Biochemist: The target is cysteine desulfurase from Carnobacteriaceae, possibly just one domain of it: MKSNTQSLPGGTTRYGISDQAVRYTLRDNAFSVTKNGNFQYERHLSKQLMDKRAPRLKISVSKDLTDLTISTVAPNGLKKIDLYKNDQRQDARIFAEQILDDLVANRVLEKVDP

The starting design is a 69-residue minibinder: QSELERYLEKYIGDPEEYKRQTERFGREVERRLREAERLRRTDPRRYERDRRRFKALAFQVSIELKILQ

Predicted starting complex, target first:
């Protein structure tokens, strides 16, 4: 049974954890393992990985692969932002969507509904 | 901070060199994956460790190159 589904804040595409995903699937796709055994992926949404002024994409998956969280936050990592509300964030939005599409292609995530 | 992030840190101010060095890192990762595959039968524990490490980096590089195109 699929756990929860998530979208980029402000977006309409919904994603779930792929029913083919296992723990090594997450690790092979650059998720880090936290102290509690959960999985996290995080990247600034800029052409360069370490552009600390850019919004950050954060993806978390629980260790039992049942809970998915997708968020985009301000550069300091705390305030949630909407990539679709402001045209100036179009590049960051495109980057986030490319990352999510690659995770779908690699069977980490799957698109759900419409 | 990933191995890729540490490697690229010194090229942040030079976008063309940053892209070139991302490509170079990707070639090294692919070389290391081929080396790991040769250990599959003779040293399977090292094979699994190296494969896991370099598969994750290969994914990271592939995303970066798509974004940089």
């Amino acid at each position: 049974m699929k756990s929860n589904t998530q979208s980029l804040p402000g977006g309409t595409t919904r994603y779930g954890i792929s029913d083919q995903a296992v723990r090594y699937t997450l690790r092979d796709n650059a998720f880090s393992v936290t102290k509690n055994g959960n999985f996290q992926y995080e990247r600034h949404l800029s052409k360069q990985l370490m552009d600390k002024r850019a919004p950050r994409l954060k993806i978390s998956v629980s260790k039992d692969l049942t809970d998915l969280t997708i968020s985009t936050v301000a550069p300091n990592g705390l305030k949630k932002i909407d990539l679709y509300k402001n045209d100036q964030r179009q590049d960051a939005r495109i980057f986030a969507e490319q990352i999510l599409d690659d995770l779908v292609a690699n069977r980490v995530l799957e698109k759900v509904d419409p | 901070q990933s191995e890729l992030e540490r490697y690229l840190e010194k090229y942040i101010g030079d976008p063309e060199e940053y892209k070139r060095q991302t490509e170079r890192f990707g070639r090294e990762v692919e070389r290391r994956l081929r080396e790991a595959e040769r250990l599959r039968r003779t040293d399977p524990r090292r094979y699994e460790r190296d494969r896991r490490r370099f598969k994750a980096l290969a994914f990271q590089v592939s995303i970066e190159l798509k974004i940089l195109q």

Structural biologist: However plausible they seem, all the structures and binding effects here are computed rather than measured.

Biochemist: With the starting design as the reference, does predicted binding rise after F59H?

Structural biologist: No, it falls. The binder's F59, on helix 3, lies against the target's N29, A30, D102 and L103. Histidine keeps a ring but is smaller and more polar, so it probably suits the nonpolar A30 and L103 less well. The mutant has no reliable placement on the target.

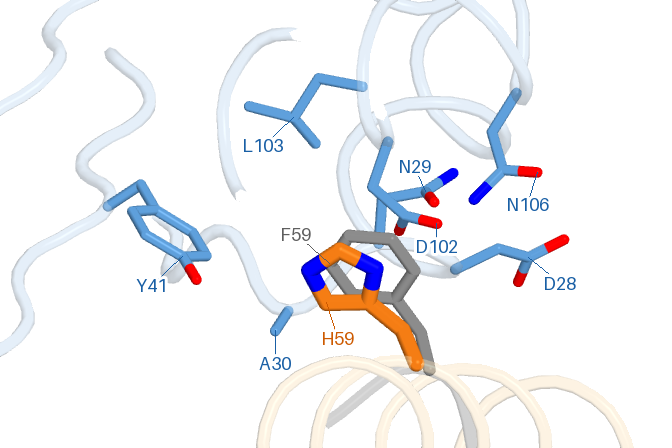
F59H near the target's N29, A30, D102 and L103, with the old side chain gray, the new one orange and target residues blue. The close-ups each come from a single predicted structure, whose polar contacts are dashed; the text follows the consensus of the predictions, so the two can differ.

Biochemist: Is the E5F mutant worth pursuing?

Structural biologist: No, it is predicted to bind worse. E5, on binder helix 1, rests against the target's L49 and M50. Phenylalanine looks like a natural partner for them, yet the complex becomes uncertain, and the contacts don't explain why.

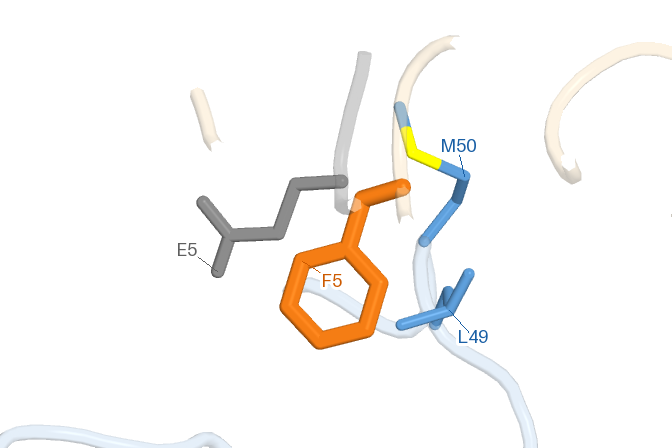
E5F beside the target's L49 and M50.

Biochemist: Tell me whether E64K improves affinity.

Structural biologist: No, predicted affinity drops sharply. E64, on helix 3, forms a salt bridge with the target's R43 and touches L49. Lysine presumably turns that attraction into repulsion, and no dependable binding arrangement emerges.

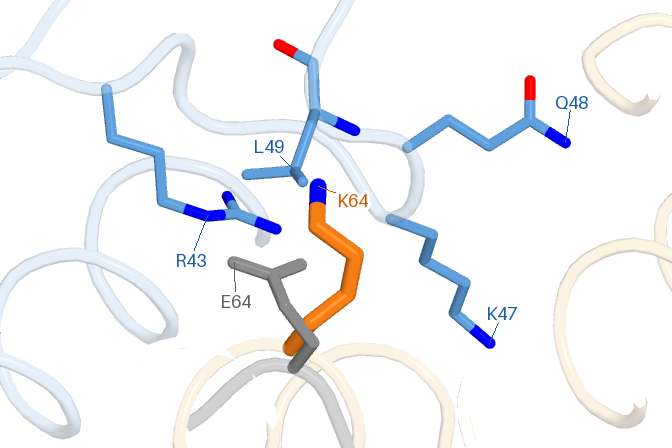
E64K laid onto the reference pose, near the target's R43, K47 and L49.

Biochemist: What consequence does F59K+E64D have?

Structural biologist: Modelled binding becomes much weaker, with no trustworthy pose. Lysine puts a charge where the ring met the target's A30 and L103. Aspartate keeps the negative charge but is one carbon shorter and may not reach the target's R43. Either could be responsible.

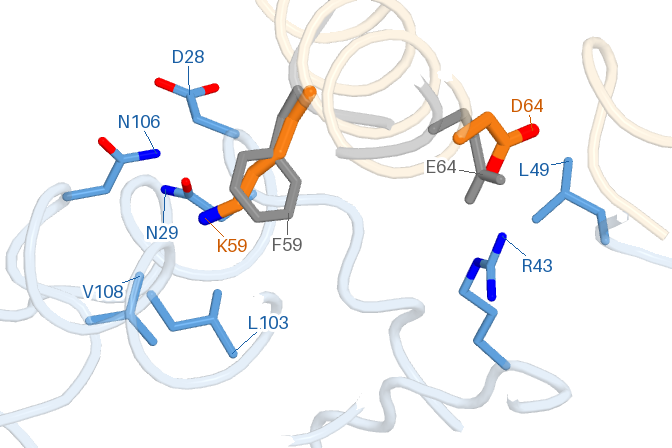
F59K+E64D laid onto the reference pose, with the target's N29, R43, L49 and L103.

Biochemist: Does binding rise after F59Q?

Structural biologist: No, it is predicted to fall steeply, and the binder's position is unresolved. Glutamine is polar and flexible, with no flat face to offer the target's A30 and L103. It fares worse than histidine, which suggests that both the ring and its hydrophobicity matter.

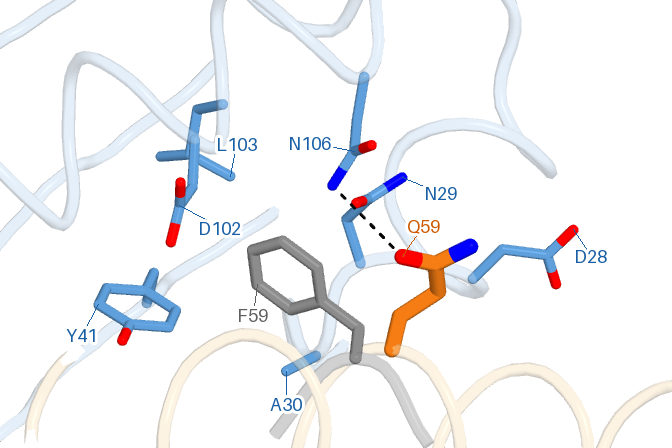
F59Q among the target's N29, A30, D102 and L103.

Biochemist: Is L8I+K55R+E64Q worth pursuing?

Structural biologist: Yes, it is predicted to bind better and becomes the reference. Q64 trades the salt bridge for hydrogen bonds to the target's R43 and the backbone of K47, still touching L49. On helix 1, L8 grazes the target's L49 and M50, and I8 only L49. R55, on helix 3, meets the target's D28 as lysine did.

The binder's A56 and Q60 gain contact with the target's A30, while its I12 loses M50 and its Y18 loses side-chain packing with Q48. Glutamine's ability to both donate and accept hydrogen bonds may help, but no single mutation can be credited.

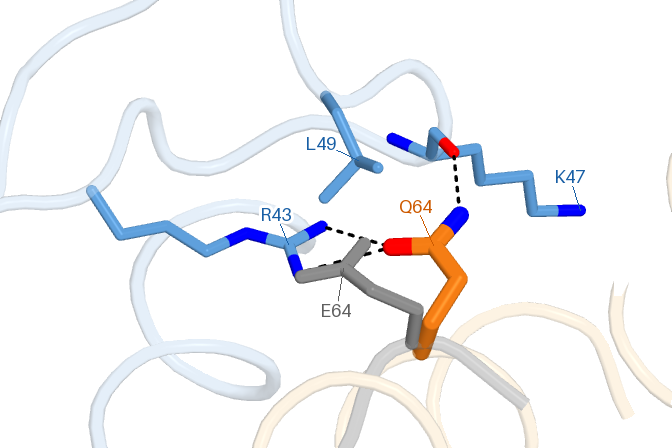
E64Q with the target's R43, K47 and L49.

Biochemist: Does F59W+I67V improve affinity?

Structural biologist: No, computed affinity drops a long way, leaving no credible pose. In the reference, F59 also touches the target's Y41, and I67, near the end of helix 3, sits against the target's K47 and F95. Tryptophan may be too bulky, or valine too short.

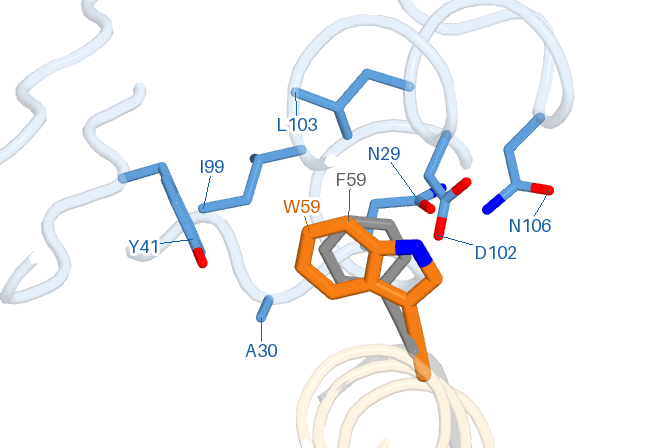
F59W near the target's N29, A30, Y41 and L103.

Biochemist: What does I63K do to binding?

Structural biologist: It becomes much weaker in the prediction, and the docking is uncertain. I63, one helical turn from F59, contacts the target's I99 and D102. Lysine could in principle pair with the aspartate, but losing a hydrophobic partner for I99 probably costs more.

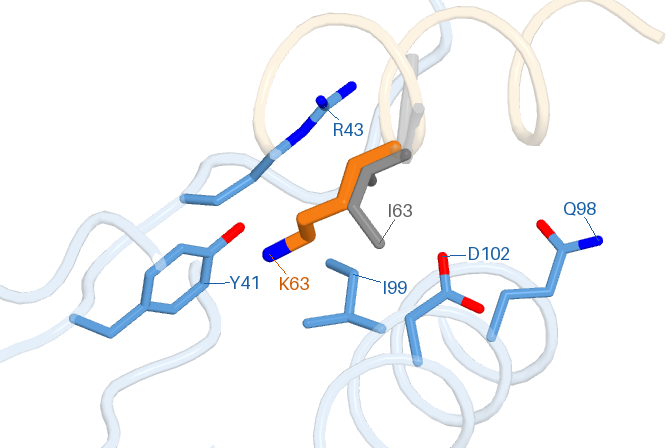
I63K laid onto the reference pose, near the target's I99 and D102.

Biochemist: Determine whether binding rises after I12Y+A56R+I67A.

Structural biologist: No, predicted binding falls heavily, without a settled pose. The binder's loop residue I12 only brushes the target's Q48. A56, on helix 3, touches the target's A30 and makes a backbone hydrogen bond with D28, so arginine may crowd that close approach. Alanine at 67 removes most of the side chain that met the target's K47 and F95. Their effects can't be separated.

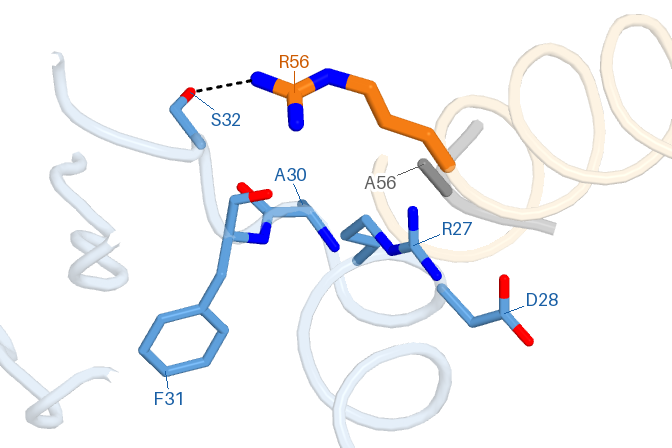
A56R beside the target's R27, D28 and A30.

Biochemist: Is R55K worth pursuing?

Structural biologist: Yes, it is expected to bind better, and it becomes the reference. Both residues are positive and lie against the target's D28, so the contacts don't explain the preference. Since this restores the original lysine, the earlier gain probably came from L8I, E64Q or both, which stay.

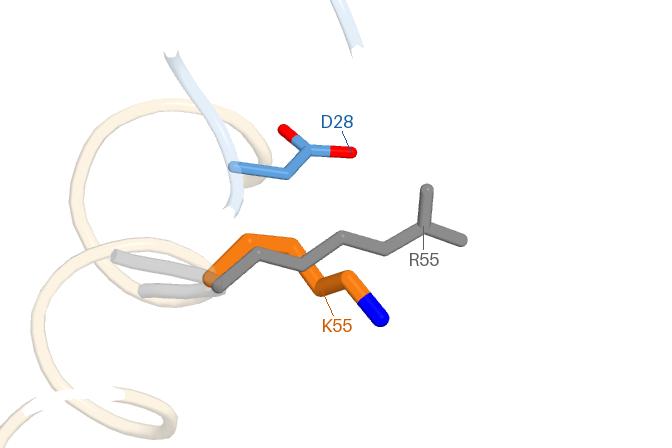
R55K beside the target's D28.

Biochemist: Tell me whether I63L improves affinity.

Structural biologist: No, predicted affinity drops greatly. Leucine keeps the target's I99 but exchanges D102 for Q98, and the binder's L68 loses the target's K47. Isoleucine branches closer to the backbone, so I infer that this site needs its shape as well as its hydrophobicity.

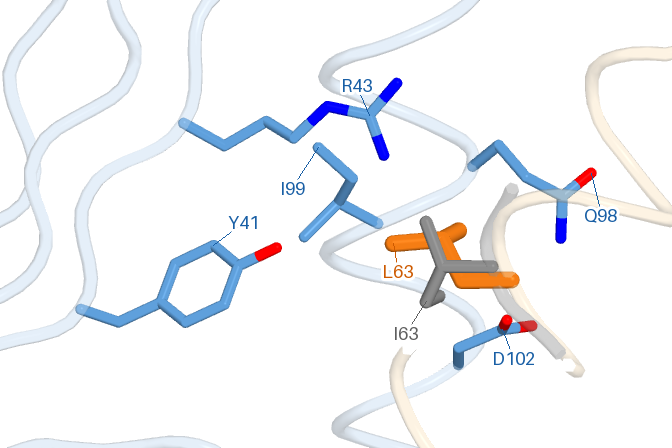
I63L near the target's Q98, I99 and D102.

Biochemist: What consequence does Y18L+A56L+F59L have?

Structural biologist: Computed binding becomes far weaker, with no convincing placement. In the reference, Y18 on helix 2 lies against the target's Q48 and hydrogen-bonds to the backbone of L49, which leucine's side chain cannot do. The mutant also adds bulk at 56, near the target's R27, D28 and A30, and removes the ring at 59. Any of these could contribute.

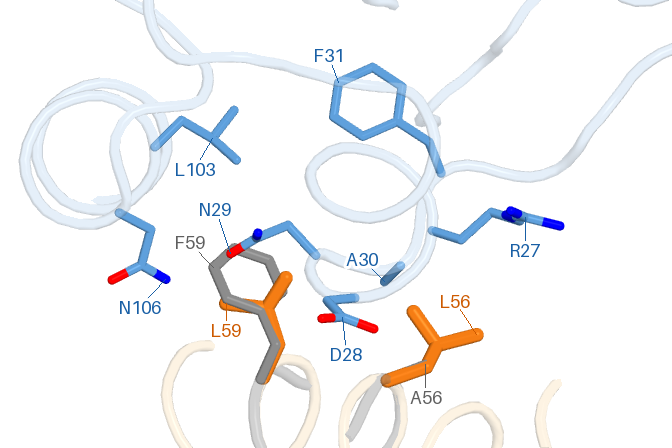
F59L and A56L laid onto the reference pose, near the target's D28, N29, A30 and L103.

Biochemist: Does binding rise after E5H+K55P+A56F?

Structural biologist: No, it falls markedly in the prediction, and the pose is unreliable. Histidine replaces the glutamate beside the target's L49 and M50. Proline removes the positive charge next to the target's D28 and may distort helix 3, while phenylalanine greatly enlarges position 56. No one mutation can be blamed.

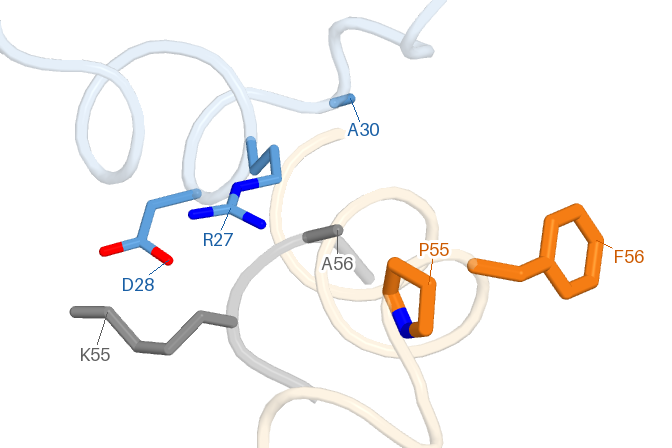
A56F and K55P laid onto the reference pose, beside the target's R27, D28 and A30.

Biochemist: Is A56K worth pursuing?

Structural biologist: No, it is predicted to bind far worse, with no clear pose. Alanine only skims the target's R27, D28 and A30, but light contact need not mean spare room. Lysine may be repelled by R27, though crowding would also fit the mutants carrying arginine, leucine or phenylalanine here.

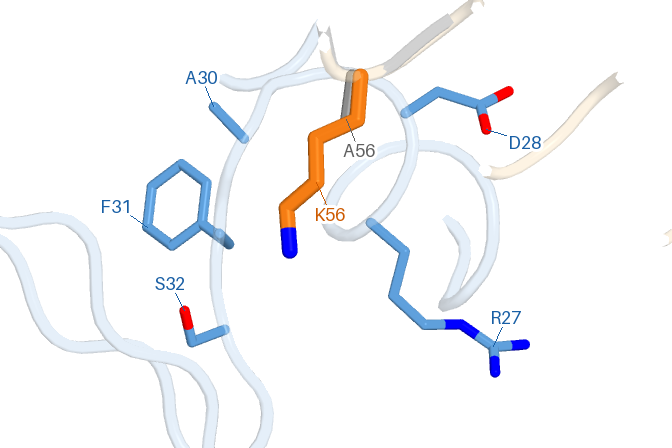
A56K near the target's R27, D28 and A30.

Biochemist: Does F59M+I67S improve affinity?

Structural biologist: No, modelled affinity drops steeply, and the binder cannot be placed with confidence. Methionine is hydrophobic but lacks the ring that met the target's A30, Y41 and L103. Serine is small and polar, probably a poor partner for the target's F95. Both could matter.

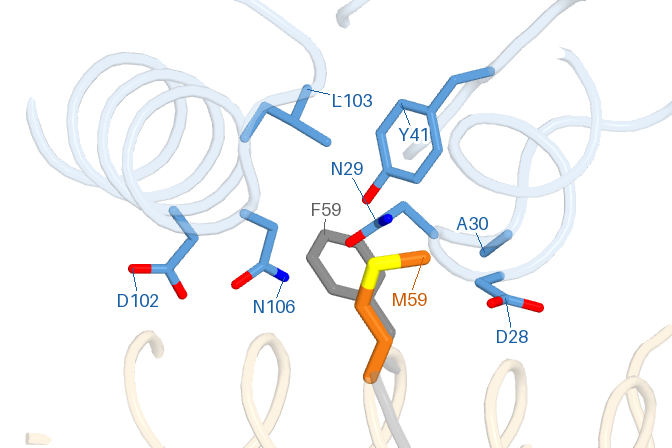
F59M laid onto the reference pose, among the target's N29, A30, Y41 and L103.

Biochemist: What effect does E28Y+R52Q have?

Structural biologist: Predicted binding becomes stronger, and this is now the reference. R52, on binder helix 3, sits close to the target's R27, positive against positive. Q52 instead rests against R27 and hydrogen-bonds to it. The binder's position 28, on helix 2, makes no consistent target contact with either side chain. Relieved repulsion is the likelier explanation, though neither mutation appears alone.

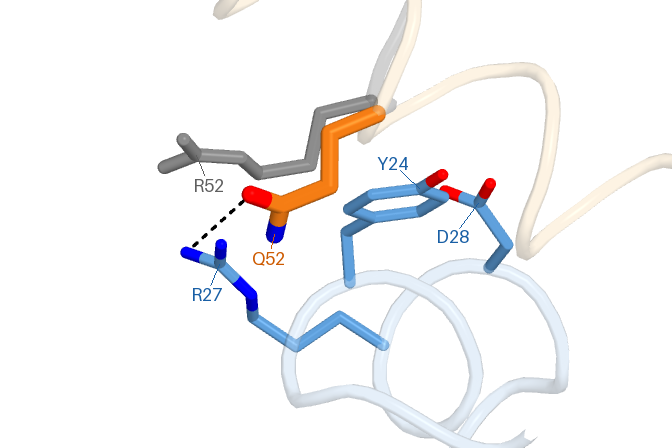
R52Q with the target's Y24, R27 and D28.

Biochemist: Determine whether binding rises after L68R.

Structural biologist: No, it is predicted to fall a great deal. L68, at the tip of helix 3, lies against the target's K47, which arginine hardly reaches, perhaps because like charges repel. The binder's Y18 and Q60 lose their packing with the target's Q48 and A30, respectively. New contacts from the binder's E9 to M50 and I63 to F95 apparently don't compensate.

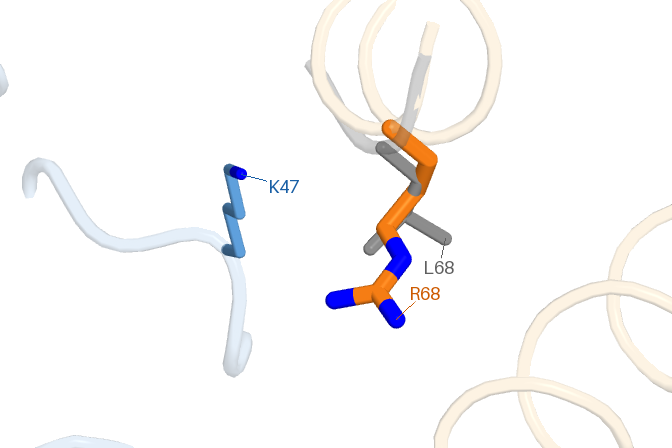
L68R beside the target's K47.

Biochemist: Is E5F+I12S worth pursuing?

Structural biologist: Yes, it is predicted to bind better and becomes the reference. F5 meets the target's L49 and M50 as glutamate did, now with a hydrophobic ring, while serine at 12 loosens the contact with the target's Q48. E5F alone was unfavorable in the starting design, so the gain may depend on I12S or on the mutations accumulated since.

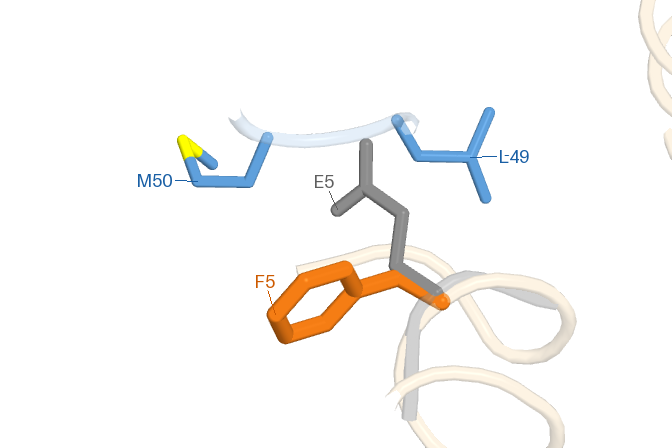
E5F with the target's L49 and M50.

Biochemist: Which design is best overall?

Structural biologist: That last mutant, which carries E5F+L8I+I12S+E28Y+R52Q+E64Q. It has a confidently modelled interface and is predicted to bind far better than the start: QSELFRYIEKYSGDPEEYKRQTERFGRYVERRLREAERLRRTDPRRYERDRQRFKALAFQVSIQLKILQ

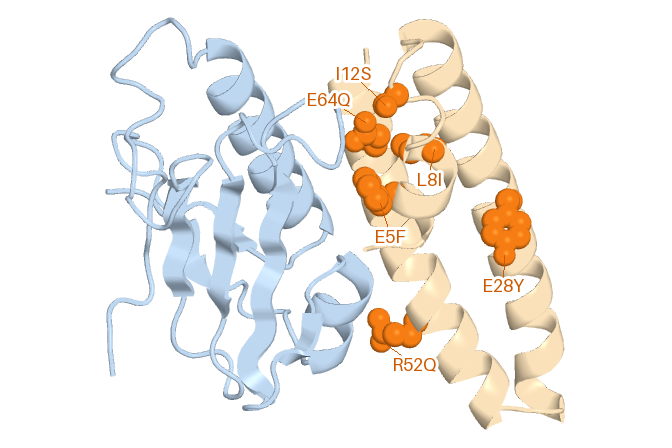
The final complex, with the target pale blue, the binder pale orange and side chains that differ from the start as orange spheres.

Biochemist: What does this target want from a binder?

Structural biologist: The predictions favor a closely fitted hydrophobic face on helix 3: phenylalanine at 59 against the target's A30, Y41 and L103, isoleucine at 63 against I99, and leucine at 68 against K47. Isoleucine at 67, against the target's F95, also seems worth keeping, though it never changes alone. Position 56 appears to need a small side chain.

Around that core, the best design offers the target's D28 the binder's R51 and K55, and pairs K66 with the target's D102. Neutral glutamines at 52 and 64 face the target's R27 and R43. The binder's L4, F5 and I8 cover the target's L49, with Y18 hydrogen-bonding to its backbone, though the value of F5 seems to depend on context.

The predictions argue against polar residues at 59, bulk at 56, even the modest change to leucine at 63, and positive charges facing the target's R27, R43 or K47.